Variants of a minibinder against an HK97 gp10 family phage protein

The target was an HK97 gp10 family phage protein from Actinomycetes.

Target sequence: MADSDITVTIQGDKELVAKLKGFIGSDGVNLKRGLGASGLYLTKFFSGEVFASRGGVIGKPWPRLNDSYAAWKARRWPGRPPLIQSGEMLRSFQFKDSARKLELWNSSDHFQFHQDGTKHMPQRMMMRIDQQRAARVVKYMIGDITEQMDKADLL

Starting binder sequence: MIRTEEVDEDEKMKEIVKRVIMERDGDKAKRKALIKEKGNKYVFLYLDIDMRYDEESGRLIIEVEPEIVLATPEEVEEFL

Co-folded model of the target and the binder:
Amino acid sequence: MADSDITVTIQGDKELVAKLKGFIGSDGVNLKRGLGASGLYLTKFFSGEVFASRGGVIGKPWPRLNDSYAAWKARRWPGRPPLIQSGEMLRSFQFKDSARKLELWNSSDHFQFHQDGTKHMPQRMMMRIDQQRAARVVKYMIGDITEQMDKADLL
Amino acid sequence: MIRTEEVDEDEKMKEIVKRVIMERDGDKAKRKALIKEKGNKYVFLYLDIDMRYDEESGRLIIEVEPEIVLATPEEVEEFL
């Protein structure tokens, strides 16, 4: 942890500290651009590689269906392919980015039944941040704030 | 700060040296980067990133709080 009061006073570089405080501003740093890039990356990843690997890429392989479960599912949704394989769900990922926050969701009515699982539906996790995704999100944030610092002549 | 032959041989590369260390602490990811400023002054960039799935809303939430601090010479040496 940085001890900002002691660190600023002890190091004595008032010009650099003033420049950093001016950069941060009263409203703080705006990271919408990096969060937006993260949102685009993650929606593509969840709709693509997660489905292609059937959960394997995020370390949560989707369970196989047995005949009795397949029969139950066919009675509930007759004449339809499984919703997770129909294309609707993979195309329904959305995100909203702001200065400090990114939210991602899936607008399909059945998303959470698969994501969380139910009594009748095994969990088929689609949306999870694994270590590689976390690293990529961090990379986008570093790139955004580094670019802003460069434009502010702090680099 | 990294010291390599290609960085030391190229004056324009000496002005910007970046090292990234990834740290993960529970449900949060912290990242520090050493950012070399012109004139041999350094800062650490800390990003407190909270990444979680909220079962009530069905949403994946990422929240970020940046922090920039002046680096001491000892901290720079340990980072490099």

All structures and outcomes described here were predicted by computation, and none was tested experimentally.

Trial 1. L47M/V64A altered two strand residues of the starting binder, the first incumbent. Both had touched target Met141, and Val64 also met target Leu31. By the model, the variant was about as likely to bind, and it was not kept. Met47 reached target Leu31, Met141 and Ile145, while Ala64 retained only the backbone hydrogen bond to target Arg100. The longer methionine may have made up for the packing that alanine lost.

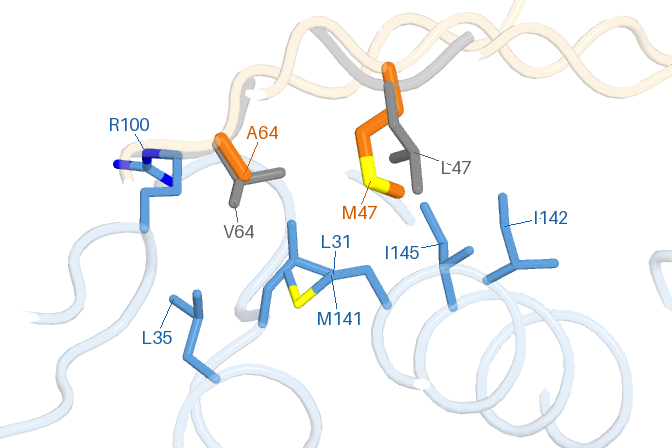
L47M/V64A near target Leu31, Arg100, Met141 and Ile145, with old side chains in gray, new ones in orange and target residues in blue. In every panel, a dashed line is a polar contact in that particular model; the text counts only contacts that most of the models share.

Trial 2. P73E replaced a proline in the binder's second helix that had no lasting contact with the target. The predicted chance of binding hardly moved, and the incumbent stayed. Glu73 found no partner either, which probably explains the result, although binder Tyr53 lost its hydrogen bond to target Gln112.

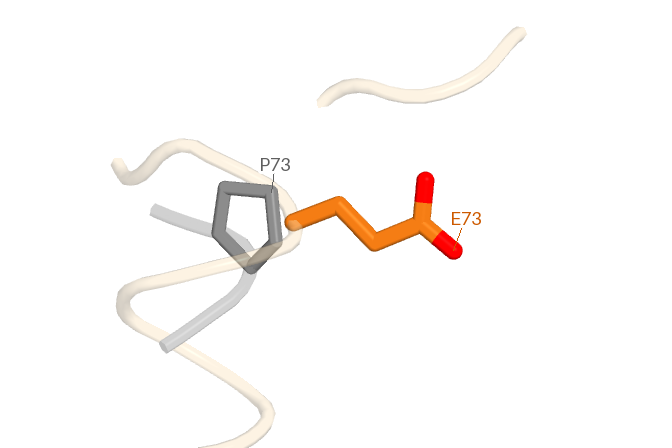
P73E, with no target residue near enough to be drawn.

Trial 3. L60K put a charge on the binder's fifth strand, where Leu60 had nestled among target Phe46, Leu104, Met127 and Ile129 and paired with the Leu104 backbone. The model judged binding about equally likely, so leucine remained. The binder shifted, and Lys60 exchanged those contacts for a salt bridge to target Asp116. Binder Ile35 and Leu47 gained nonpolar contacts as Lys41 and Met51 lost interactions, so the rearrangement may have balanced out.

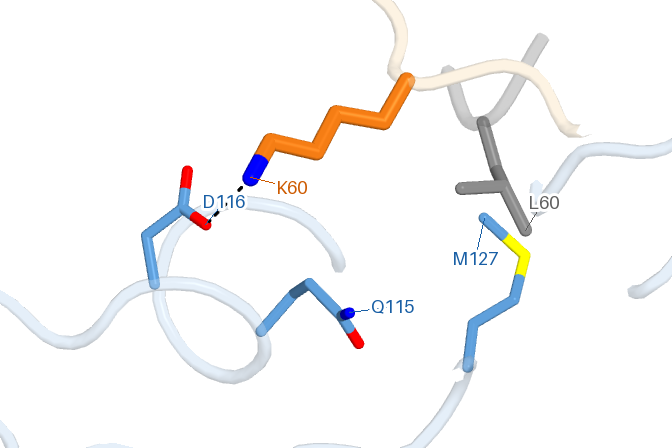
L60K near target Gln115, Asp116 and Met127, with the old binder superposed on the new pose.

Trial 4. E56D/P66I changed binder Glu56, a loop residue without a steady partner, and Pro66, which lay against target Val29, Leu31 and Arg100. Binding was predicted to be no more or less likely, and neither change was retained. Asp56 remained unengaged, while Ile66 touched target Val29 and Leu31, apparently covering this nonpolar patch about as well as proline.

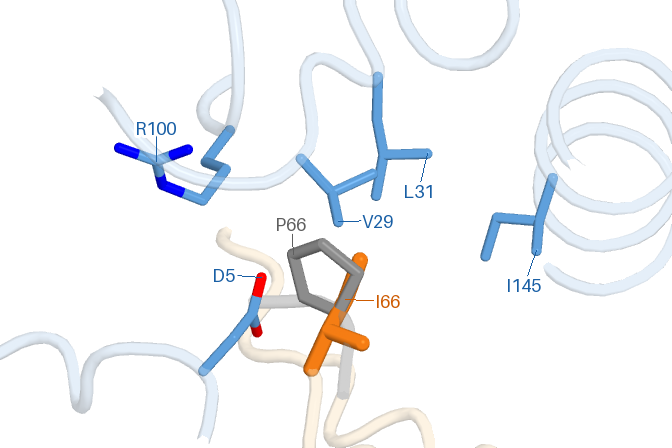
P66I beside target Val29, Leu31 and Arg100.

Trial 5. M22L exchanged a methionine in the binder's second strand that rested on target Ala135. The variant was about as likely to bind in the model and was set aside. Leu22 leaned on target Val138 instead, suggesting an even trade of hydrophobic contacts along the same helix.

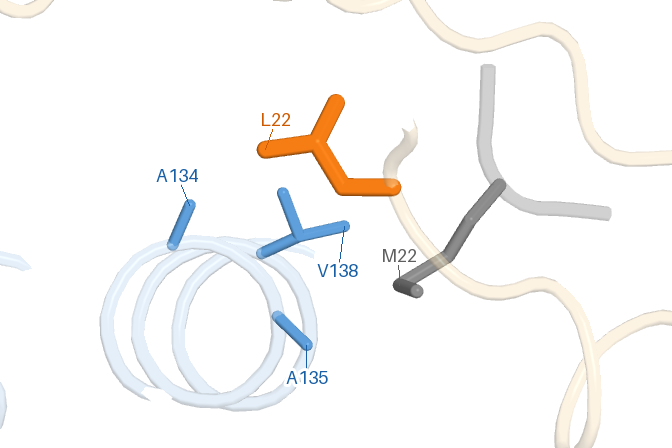
M22L beside target Ala134, Ala135 and Val138.

Trial 6. I2K replaced Ile2, in the binder's first strand, which made no persistent target contact. The modelled likelihood of binding stayed level, leaving the incumbent in place. Lys2 was likewise unengaged, so its charge presumably had little bearing on the interface.

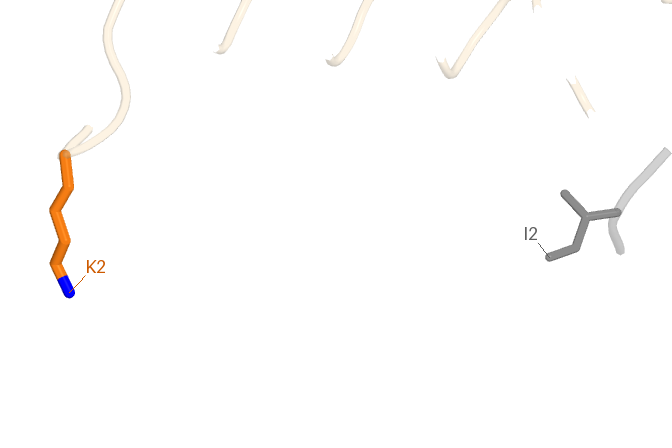
I2K, with the old binder superposed on the new pose and no target residue within drawing range.

Trial 7. E37L removed a charge from the binder's third strand, where Glu37 had lain against target Leu16. By the model, this variant was more likely to bind, and it became the incumbent. Leu37 kept the same partner, and a hydrocarbon side chain probably suited that nonpolar neighbor better than a carboxylate, which is costly to shield from water. Elsewhere, binder Asp10 gained a salt bridge to target Lys139, binder Val17 met target Ile142, and binder Lys38 formed a backbone hydrogen bond with target Leu154.

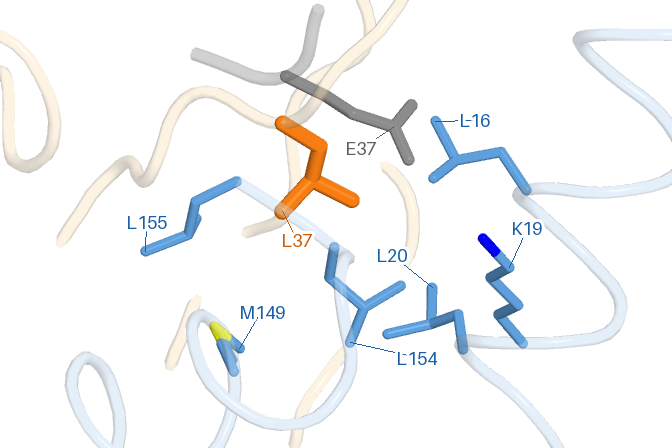
E37L among target Leu16, Leu20, Met149 and Leu154.

Trial 8. I62V shortened binder Ile62, which touched target Leu102 and Val137 and paired with the Leu102 backbone. The model found binding about as likely as for the new incumbent, and isoleucine stayed. Val62 no longer reached target Val137 but preserved both interactions with Leu102, which seemed sufficient.

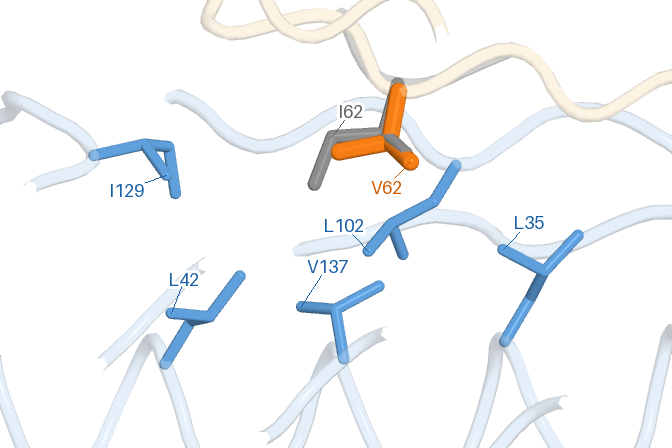
I62V near target Leu102, Ile129 and Val137.

Trial 9. V43Y enlarged Val43, a residue of the binder's fourth strand that sat against target Leu20. The variant was less likely to bind, according to the model, and was dropped. Tyr43 still touched Leu20, but binder Lys38 lost its packing against target Leu154, and binder Asp10 its salt bridge to target Lys139. The aromatic ring may have been too bulky here, disturbing the fit elsewhere.

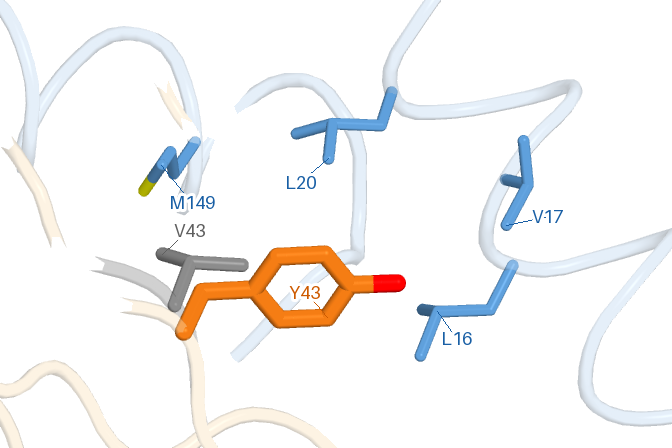
V43Y near target Leu16, Val17, Leu20 and Met149.

Trial 10. R59M neutralized binder Arg59, which lay across target Glu103 and Trp105 and formed a salt bridge with the glutamate. Predicted binding was about as likely as before, and arginine was retained. Met59 covered both residues without the charge pair, although binder Leu60 lost its packing against target Leu104. The salt bridge therefore appeared dispensable.

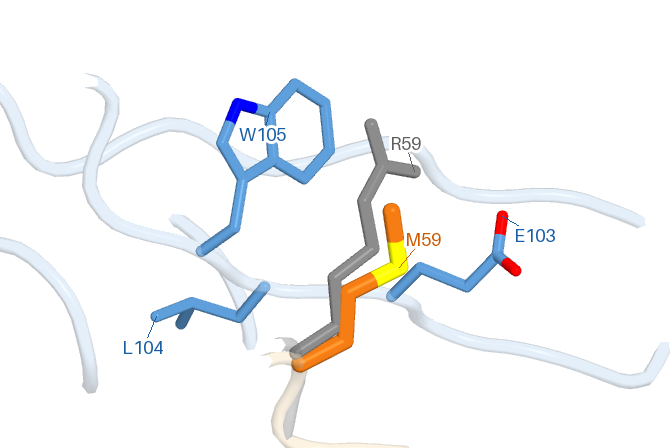
R59M beside target Glu103, Leu104 and Trp105.

Trial 11. V20L/L60A enlarged binder Val20, next to target Ile142, and trimmed binder Leu60 within the target's Phe46, Leu104, Met127 and Ile129 cluster. The pair left the computed chance of binding essentially unchanged and was not adopted. Leu20 still met Ile142, while Ala60 kept the backbone bond and touched Leu104 and Met127. Binder Val17 lost contact with Ile142, but new packing by binder Leu47 and Ile62 may have offset the losses.

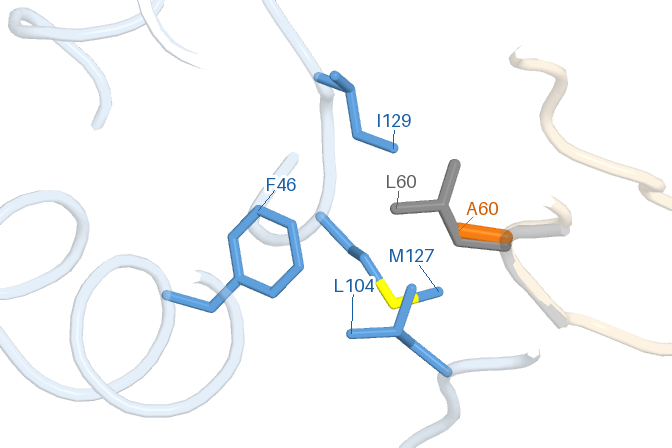
L60A among target Phe46, Leu104, Met127 and Ile129.

Trial 12. K41R replaced binder Lys41, which formed a salt bridge with target Asp13 and touched target Leu16. By the model, binding was similarly likely, and the incumbent stood. Arg41 reproduced both interactions, as might be expected of another long, positive side chain. Binder Arg24 gained a hydrogen bond to the target Ile129 backbone, while binder Asp10 lost its salt bridge.

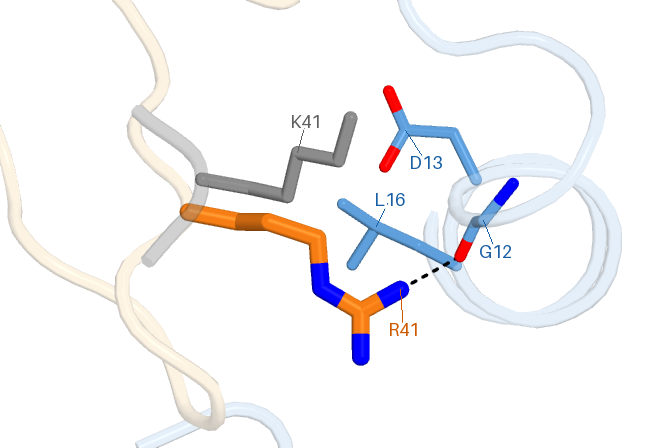
K41R beside target Gly12, Asp13 and Leu16.

Trial 13. D8F/R31V made two charged binder residues nonpolar. Asp8, in a loop, had no steady target contact, and Arg31, in the third strand, rested on target Val138. The model rated this variant far more likely to bind, and both changes were carried forward with E37L. Phe8 lay against target Lys139 and Ile142, and Val31 kept the Val138 contact. Nearby, binder Thr4 hydrogen-bonded to target Gln131, binder Glu6 met target Ala135, and the binder Val7 backbone bonded to Lys139. Binder Asp10 lost its salt bridge, and binder Met51 its contact with target Val137. Better hydrophobic coverage of this target helix was a plausible cause, but neither change was tested alone.

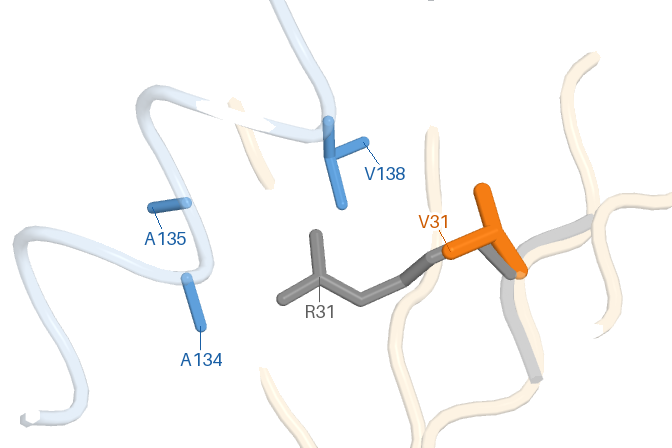
R31V beside target Ala134, Ala135 and Val138.

Trial 14. R59A removed most of binder Arg59, the side chain spanning target Glu103 and Trp105. Binding remained about as likely in the model, and the change was not kept. Ala59 only grazed target Leu104, Trp105 and Met127, and binder Leu60 again lost its packing against Leu104. Even side-chain bulk thus seemed to matter little at position 59.

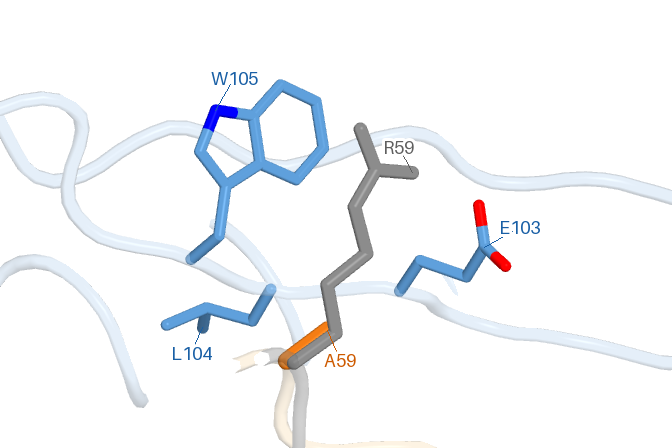
R59A beside target Glu103, Leu104 and Trp105.

Trial 15. E55R reversed the charge of binder Glu55, a loop residue that sat against the similarly charged target Asp116 and bonded through its backbone to target Gln112. The variant was predicted to be no more or less likely to bind, so glutamate stayed. Arg55 kept both contacts without the like-charge pairing. Any repulsion may already have been weak, perhaps screened by water.

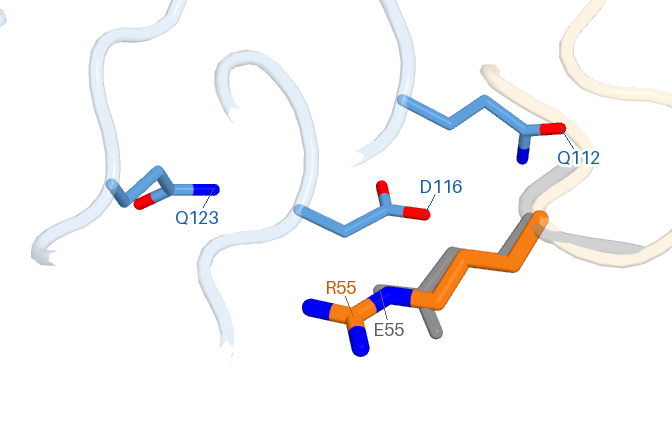
E55R near target Gln112, Asp116 and Gln123.

Trial 16. I61K introduced a positive charge where binder Ile61 touched target Lys101. The model gave about the same chance of binding, and the incumbent was retained. Lys61 lay against target Glu103 but close to Lys101, which gained a salt bridge with binder Glu63. Attraction and repulsion may have roughly cancelled.

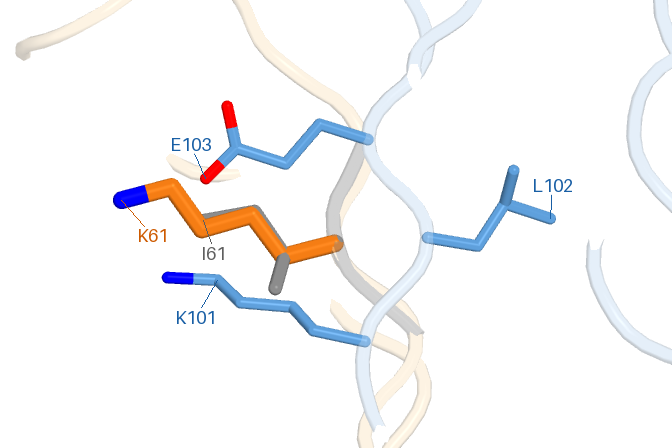
I61K beside target Lys101, Leu102 and Glu103.

Trial 17. R59I/P66W changed binder Arg59, over target Glu103 and Trp105, and binder Pro66, against target Val29, Leu31 and Arg100. Modelled binding was about equally likely, and the pair was set aside. Ile59 touched only Glu103, Trp66 met target Ile24 and Val29, and binder Leu70 lost contact with target Leu16. The large ring appeared to redistribute packing without improving it.

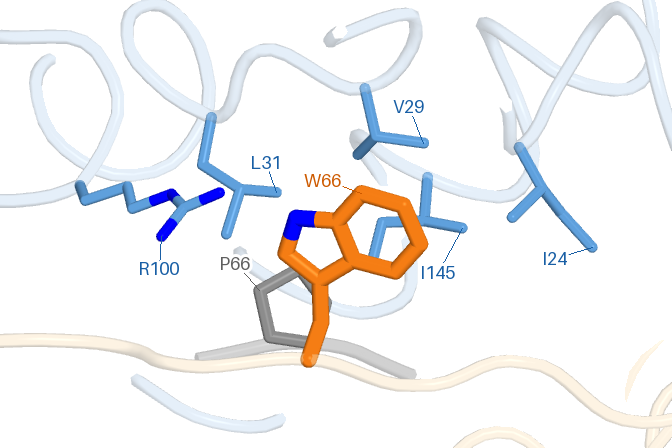
P66W near target Ile24, Val29, Leu31 and Arg100.

Trial 18. I49V/E63Q altered binder Ile49, which only brushed target Val138, and binder Glu63, which lay against target Lys101. By the model, the variant was about as likely to bind, and it was not adopted. Val49 had no steady partner, Gln63 still met Lys101, and binder Thr4 lost its hydrogen bond to target Gln131. The interactions given up were probably marginal.

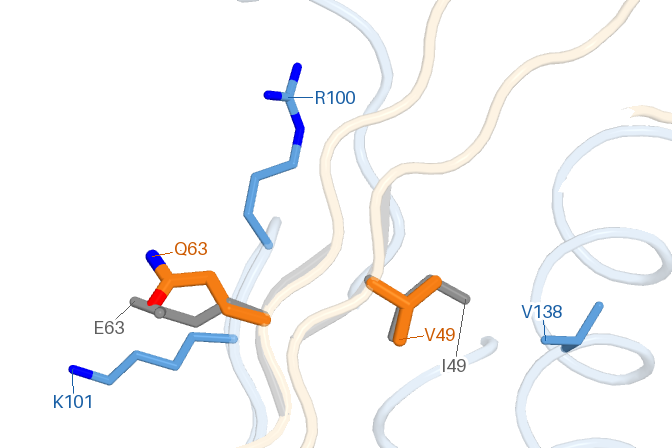
I49V/E63Q near target Arg100, Lys101 and Val138.

The best design overall was that of trial 13, carrying D8F/R31V/E37L. It was predicted to be far more likely to bind than the start, and its interface was modelled with confidence.

Final binder sequence: MIRTEEVFEDEKMKEIVKRVIMERDGDKAKVKALIKLKGNKYVFLYLDIDMRYDEESGRLIIEVEPEIVLATPEEVEEFL

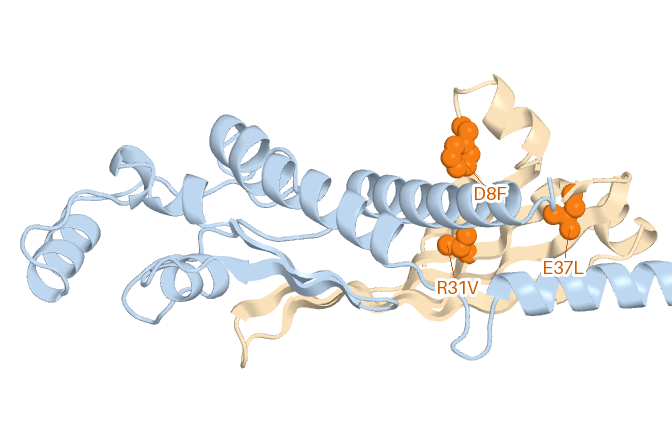
The final complex, with the target in pale blue, the binder in pale orange and the D8F/R31V/E37L side chains as orange spheres.

The predictions favored a binder that paired with the target's strand and covered its helices with nonpolar side chains. Binder Leu60, Ile62 and Val64 made backbone hydrogen bonds to target Leu104, Leu102 and Arg100, respectively. Their hydrophobic side chains also packed against the target, though smaller ones were tolerated in the combinations tried, as was Lys60 with a shifted pose. Binder Leu45, Leu47 and Met51 extended the nonpolar surface, and Tyr53 hydrogen-bonded to target Gln112 and Asp116, although of these four only Leu47 was varied.

The predicted gains came from replacing charged binder residues near hydrophobic parts of the target helices: leucine at 37 against target Leu16, and phenylalanine at 8 together with valine at 31 along target Val138, Lys139 and Ile142. Binder position 41 accepted lysine or arginine, positions 59 and 66 accepted varied sizes, and adjusting charge at 55, 59, 61 or 63 brought no benefit. The predictions argued against keeping the original charged residues at 8, 31 and 37, and against a bulky tyrosine at 43, where the smaller valine was preferred beside target Leu20.